Residue replacements in a nanobody designed against ferredoxin

The target is ferredoxin, with the sequence: MEQNFNVTIRLNGKTQTFSCSSDQTIISGAESAGIELPSSCCAGLCTTCAARLSEGKIDQPDAMGIKPELQDEGYVLLCVAYPRSDLSIEAGQEDALYEAQFGQYQK

The starting nanobody, numbered sequentially like the target, is: QVQLVETGGGLVQPGGSLRLSCTASGFLSGIAYETWYRQAPGKQRELVAVITVRGGRTNYTDSVRGRFTISRDNTKNMVYLQMNSLKPEDTAVYYCNVWGTNSWGQGTQVTVSS

The two are predicted to dock like this:
Amino acid sequence: MEQNFNVTIRLNGKTQTFSCSSDQTIISGAESAGIELPSSCCAGLCTTCAARLSEGKIDQPDAMGIKPELQDEGYVLLCVAYPRSDLSIEAGQEDALYEAQFGQYQK
Amino acid sequence: QVQLVETGGGLVQPGGSLRLSCTASGFLSGIAYETWYRQAPGKQRELVAVITVRGGRTNYTDSVRGRFTISRDNTKNMVYLQMNSLKPEDTAVYYCNVWGTNSWGQGTQVTVSS
């Protein structure tokens, strides 16, 4: 059953809201609304579209670029994530994701 | 589908150096990270180094930090691991891998022996 959800996205200090179908990725929904988000996407391996979910639920079975424990902490790949409720999202989190996944290997 | 070929391994004395190369082919659009792993006999495969495809940021496991350097040639789609000050405990089969995939090559054997 298809549902539409309100997605609120913050990027570079700007907040935008758009409607996104449960059957489309969040990136696809943003494009349909004329909202440009960071993306380079294929198949869940890129992290250009990385974001942090602060409110709501998503489904991202193809998010191979994020460790499962970090997905539990709210990291999402917008190019392969589907909304399952109204969402509040901070986009542009590629650097934060890198630090969360690999920061323990820095001096 | 990704195909990986590692080369450059060999037998070296402690304190020696080797440079490993990894050629990746197949569909690789949009990958974020490339990695080197190693696996010693009877042990689990462990992450050695990571490099971001964009921006070239690098990280290393503590046991190799300061001795190993991962680098990437974007024009040739090649990844390298420069290994200096090699120790017997670095003996392993070394694999490159695209992070997030279960695609592995044959690996290249590195043996450090006095």

All structures and changes in binding described here are computed predictions, not measurements.

Introduced into the starting binder, N59->K in CDR2 is a predicted improvement for binding. The asparagine hydrogen-bonds to the backbone of target F102 and Q106 and rests against Y105 and Q106. The lysine gives up those bonds but lies along target Y98, F102, Y105 and Q106, and takes over a salt bridge to E99 from binder R57. Its long, positively tipped chain probably suits this mix of aromatic and acidic surface. Binder Y33 also gains a hydrogen bond to target Q101, and binder Y60 a backbone bond to Q106, while binder R65 loses one to Y105. This variant becomes the baseline, the design on which later steps build.

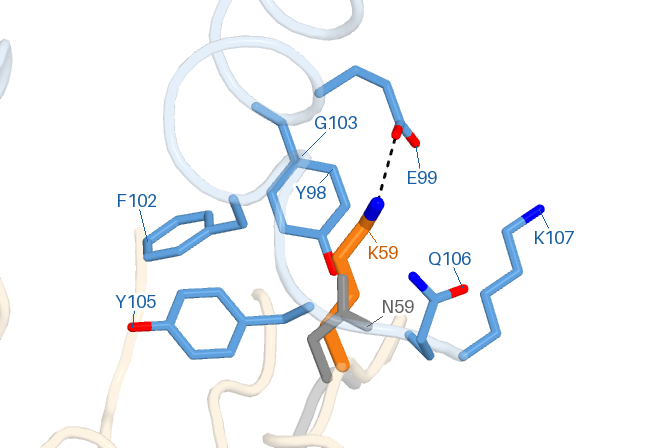
N59->K near target Y98, E99, F102, Y105 and Q106, with the old side chain gray, the new one orange and target residues blue. In every panel, a dashed line is a polar contact in that particular model; the text goes by what most predictions agree on, which may be fewer bonds.

Under the L28->F variant in CDR1, interaction with the target is expected to be essentially unaffected. Neither side chain makes a lasting contact with ferredoxin, so the larger ring apparently has nothing to act on. The baseline keeps L28.

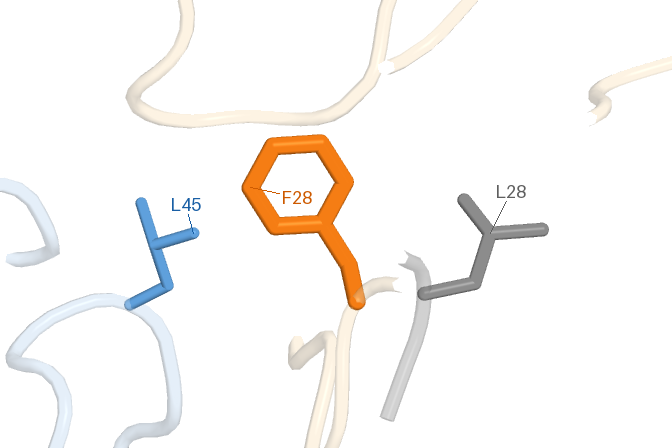
L28->F with target L45.

All told, the Y33->L variant, also in CDR1, is predicted to bind the target far more weakly. The tyrosine sits against Y98 and F102 of the target helix and hydrogen-bonds to Q101. With leucine, no reliable binding arrangement emerges. A shorter, branched side chain plausibly cannot replace both the flat ring and its polar tip, and Y33 stays.

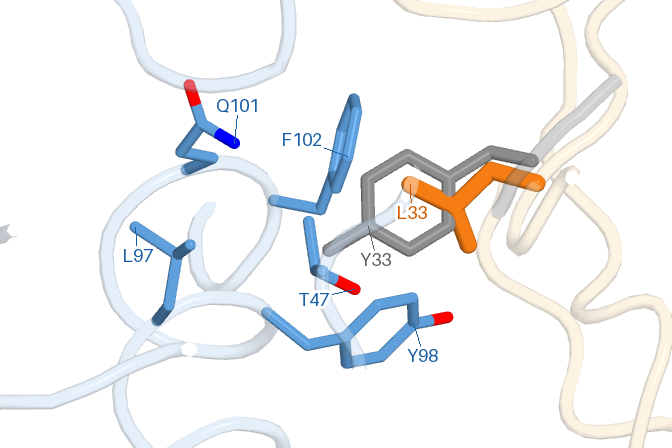
Y33->L with target Y98, Q101 and F102.

The CDR3 replacement T101->S is a predicted setback for binding. Threonine rests on target L45, whereas serine only grazes it, and the bond from binder Y33 to target Q101 disappears. The missing methyl group probably supplies a small but useful hydrophobic contact, and the baseline retains it.

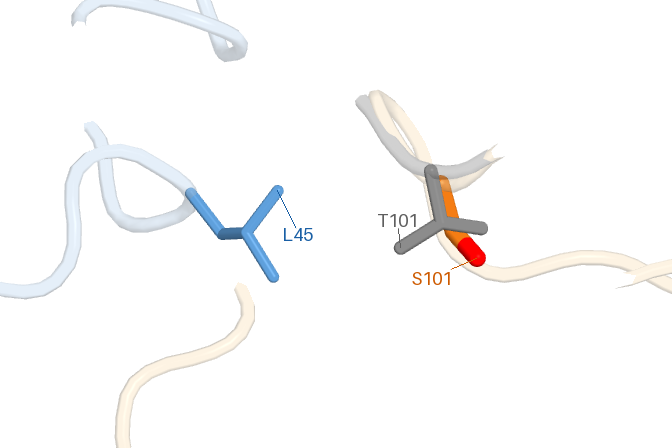
T101->S with target L45.

With S29->L in CDR1, the modelled interaction is disfavoured. Neither residue engages the target steadily, so the effect appears indirect. Binder F27 and A32 gain contact with target L45, and binder Y33 hydrogen-bonds to T47 instead of Q101. Binder A32 leaves target T47, and binder R54 loses its salt bridge to E94. The leucine may rearrange the loop unprofitably, and it is not kept.

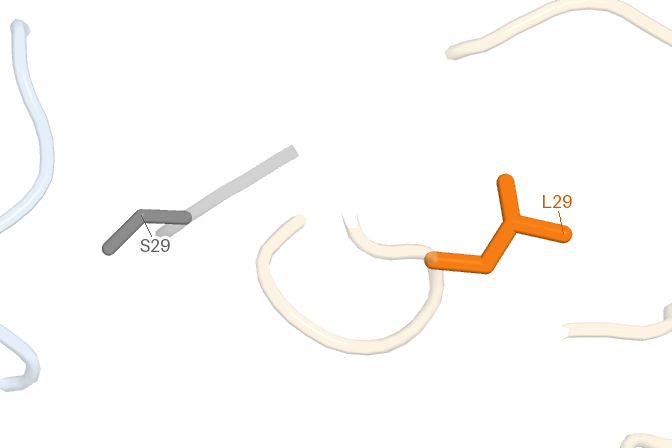
S29->L, with the old binder laid onto the new pose and no target residue near enough to draw.

Overall, the Y33->F variant is computed to bind much more weakly. Phenylalanine preserves the ring that meets target Y98 and F102 but lacks the hydroxyl that bonds to Q101, and the binder finds no dependable placement. The hydroxyl therefore seems important, although that bond may not be the whole explanation, since the two preceding variants lose it at smaller cost. The baseline is unchanged.

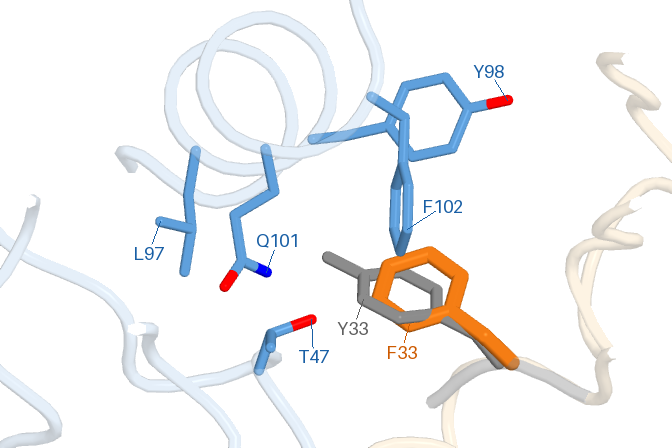
Y33->F with target Y98, Q101 and F102.

Introduced together into CDR2, R54->P and K59->Y are a large predicted setback. In the baseline, R54 hydrogen-bonds to target T48 and pairs with E94, while K59 pairs with E99. The variant removes both positive charges and yields no credible complex. Proline could also distort the loop, and tyrosine could crowd the aromatic surface, but their effects cannot be separated. Both are discarded.

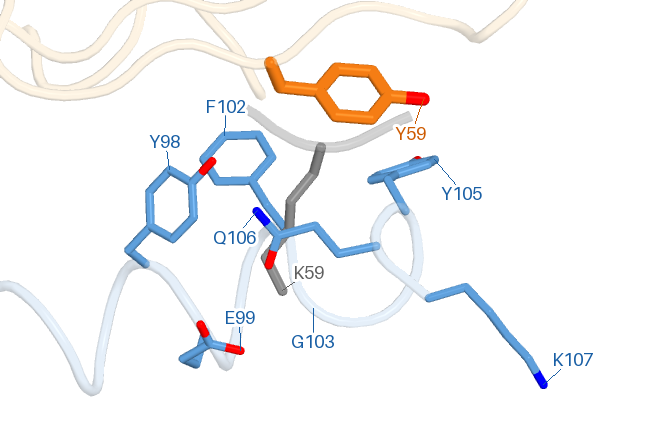
K59->Y with target Y98, E99, F102, Y105 and Q106.

Under the combination of K59->N and the CDR3 replacement G100->F, interaction is expected to be strongly disfavoured. The lysine's salt bridge to target E99 is forfeited, and a bulky ring replaces a glycine that only brushes target L45 and M64. No trustworthy pose results. Because the starting design binds in the model with N59, suspicion falls on the phenylalanine, though it is not tested alone. Neither replacement is kept.

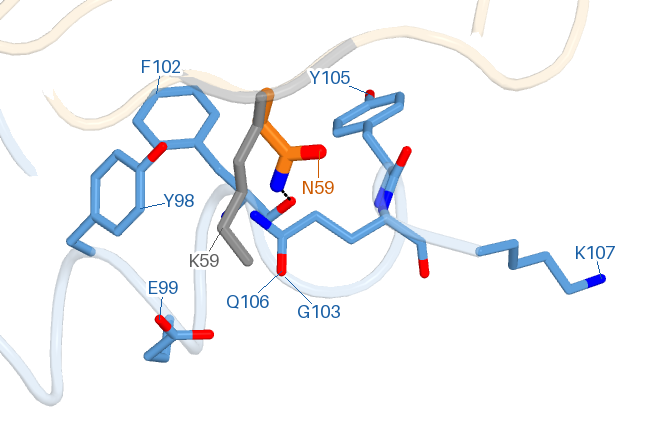
K59->N with target Y98, E99, F102, Y105 and Q106.

All told, the R54->K variant is predicted to bind about as well as the baseline. The arginine's hydrogen bond to target T48 and salt bridge to E94 both vanish, lysine makes no stable contact, and binder R65 leaves target K107. These contacts thus appear dispensable, at least while the positive charge remains. R54 stays.

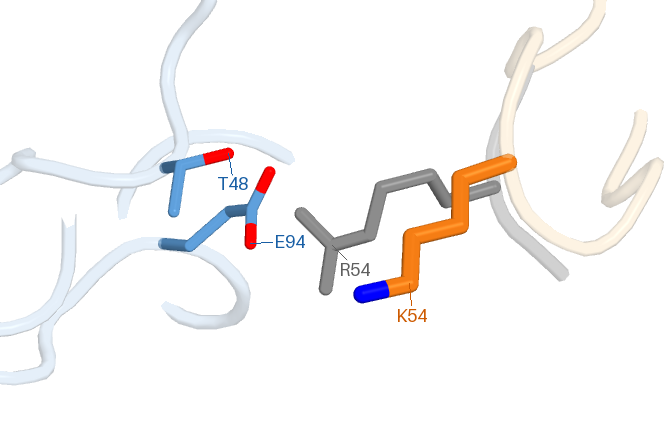
R54->K with target T48 and E94.

Placed in this binder, Y33->K is a severe setback for predicted binding. The tyrosine's contacts with target Y98, Q101 and F102 give way to an unresolved binding mode. Lysine can donate hydrogen bonds, but it has no ring and would probably bring a charge into a largely nonpolar site. It is not adopted.

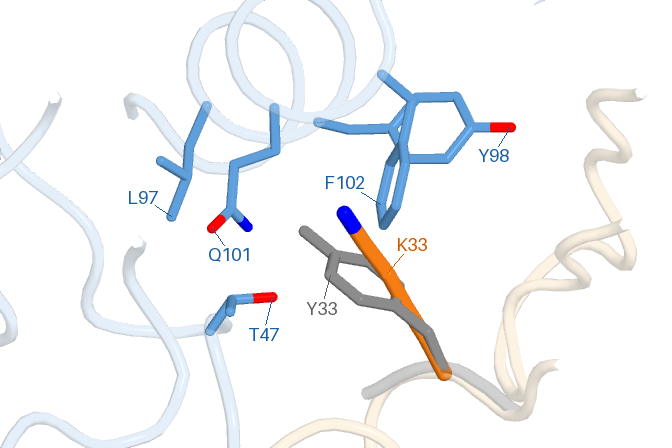
Y33->K, with the variant laid onto the earlier design's pose beside target Y98, Q101 and F102.

Under the G100->L variant, the computed interaction is disfavoured. Where glycine scarcely meets target L45 and M64, leucine lies against the loop of G65, I66 and K67, and binder K59 gains a bond to the backbone of target Y105. However, the adjacent binder W99 loses its hydrogen bond and packing with target G65, as well as its contact with Q101. Bulk at position 100 seems to displace a more valuable neighbour, which would also fit the phenylalanine result. Glycine is retained.

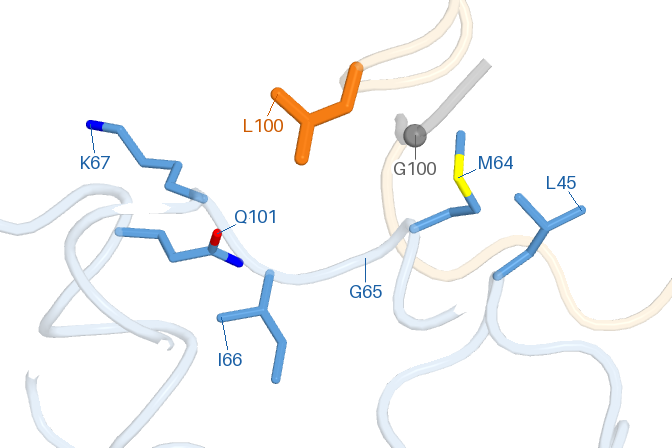
G100->L with target L45, M64, G65, I66 and K67.

Taken together, G55->K and T58->A in CDR2 give a variant predicted to bind more strongly. Position 55, previously without a steady partner, now forms a salt bridge with target D95. Position 58 stays at the margin of target Y98 and K107 with either side chain, and binder R57 gains a backbone hydrogen bond with Y98. The new charge pair on the acidic helix is a plausible contributor, but neither replacement is isolated. Both enter the baseline.

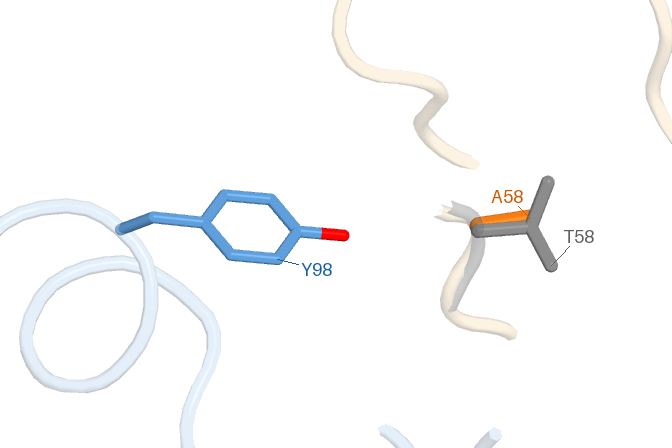
T58->A with target Y98.

Introduced into the new baseline, A32->K in CDR1 is a major predicted setback. Alanine fits against target C46 and T47, whereas the lysine variant has no well-defined position on the target. A charged group is probably hard to accommodate in this close, uncharged contact, and the replacement is dropped.

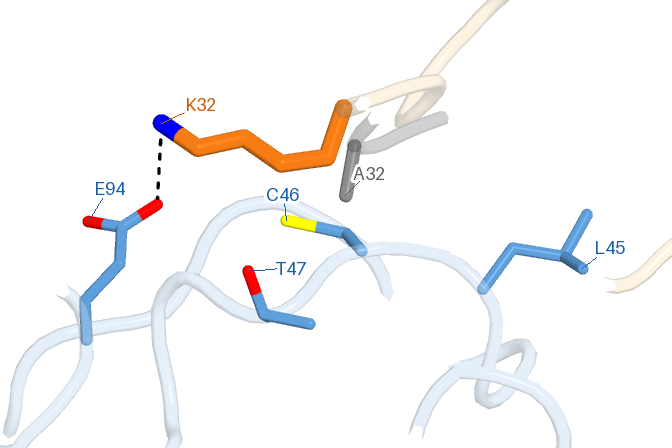
A32->K with target L45, C46, T47 and E94.

When Y33->L is repeated on this baseline, the modelled interaction is strongly disfavoured. This time the contacts can be read: leucine still reaches target Y98 and F102 but loses the tyrosine's contact with T47 and its hydrogen bond to Q101. Hydrophobic contact with the two rings appears insufficient by itself, so tyrosine remains.

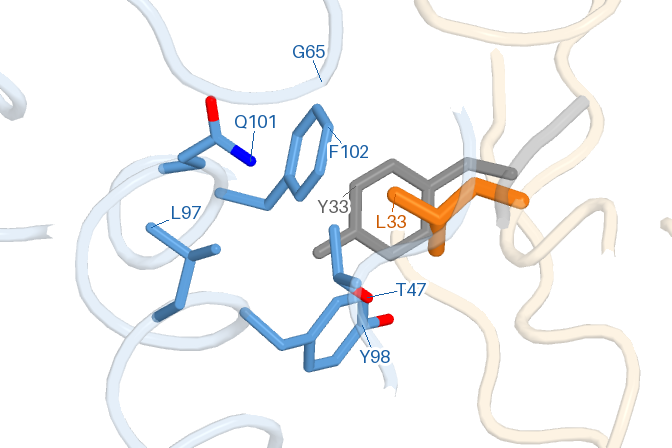
Y33->L with target T47, Y98, Q101 and F102.

On balance, the A32->L variant is predicted to bind the target more strongly. The binder shifts, and position 32 moves from target C46 and T47 to G65 and L77. Binder F27 now meets target G44, and binder L28 forms backbone-to-backbone hydrogen bonds with G44 and C46. In exchange, binder Y33 loses contact with target T47, R57 its packing on Y98, and W99 its bond to G65. The nonpolar leucine seems to find a hydrophobic seat that lets CDR1 pair with the target backbone, suggesting that lysine's difficulty is charge more than size alone. L32 joins the baseline.

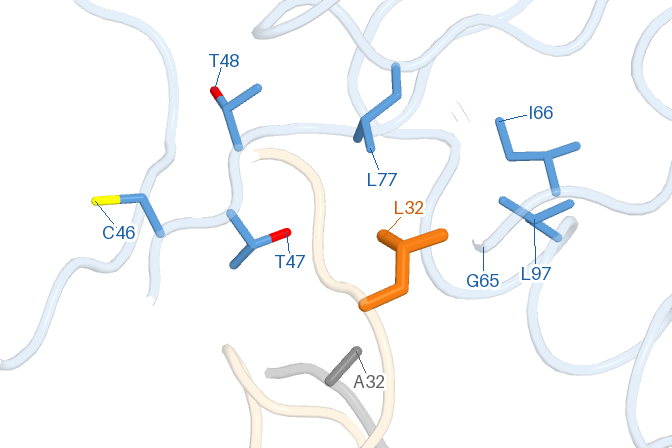
A32->L with target C46, T47, G65 and L77.

In this background, Y33->D is a large setback for predicted binding. The tyrosine still lies against target Y98 and F102 and bonds to Q101, while aspartate gives no convincing complex. Short and negatively charged, it is probably a poor match for aromatic rings on an acidic helix. It is not carried forward.

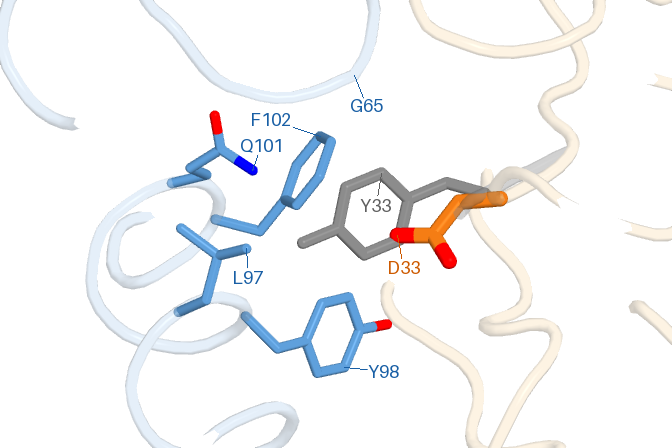
Y33->D, with the variant laid onto the earlier design's pose beside target Y98, Q101 and F102.

Under the A58->D variant, interaction is expected to be largely unaffected. Alanine only skims target Y98 and K107, whereas aspartate forms a salt bridge with K107, and binder R57 regains its packing on Y98. The added contacts bring no clear gain, perhaps because a peripheral charge pair scarcely repays the loss of surrounding water. A58 stays.

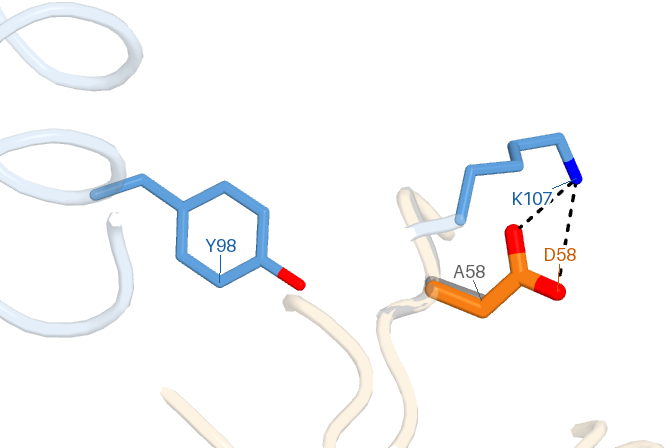
A58->D with target Y98 and K107.

The best design overall carries A32->L, G55->K, T58->A and N59->K, and is predicted to bind far better than the starting nanobody, with a confidently modelled interface.

Its sequence is: QVQLVETGGGLVQPGGSLRLSCTASGFLSGILYETWYRQAPGKQRELVAVITVRKGRAKYTDSVRGRFTISRDNTKNMVYLQMNSLKPEDTAVYYCNVWGTNSWGQGTQVTVSS

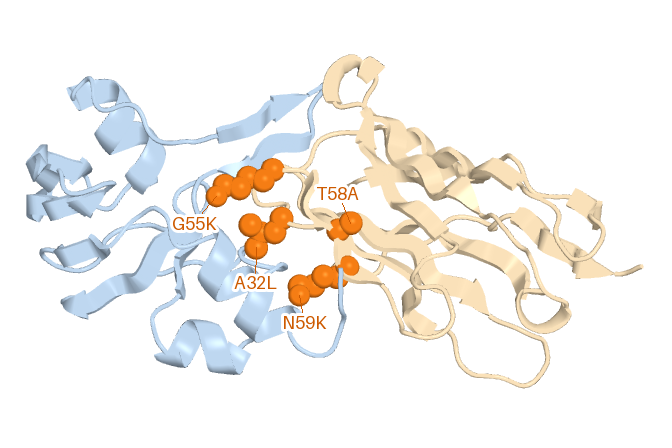
The whole final complex, with the target pale blue, the binder pale orange and side chains that differ from the start as orange spheres.

The predictions favour a binder built around the target's aromatic Y98 and F102. Binder position 33 needs tyrosine, which contacts both rings and bonds to Q101; leucine, phenylalanine, lysine and aspartate are all far poorer. Binder V50, T52 and W99 add packing around these rings, and framework L47 and T61 cover target Y105. The helix's acidic residues favour long, positive side chains in CDR2, with binder K59 pairing with E99, and K55 and R57 with D95. Binder position 54, near target E94, accepts arginine or lysine. In CDR1, the predictions favour leucine at 32, against target G65 and L77, along with backbone pairing to G44 and C46. In CDR3, they favour glycine at 100, apparently leaving room for W99, and threonine over serine at 101.

The modelled results argue against lysine at binder position 32, leucine at 29, bulk at 100, and proline at 54 combined with tyrosine at 59. An added contact is not sufficient in itself, as the salt bridge from binder position 58 to target K107 leaves predicted binding about the same.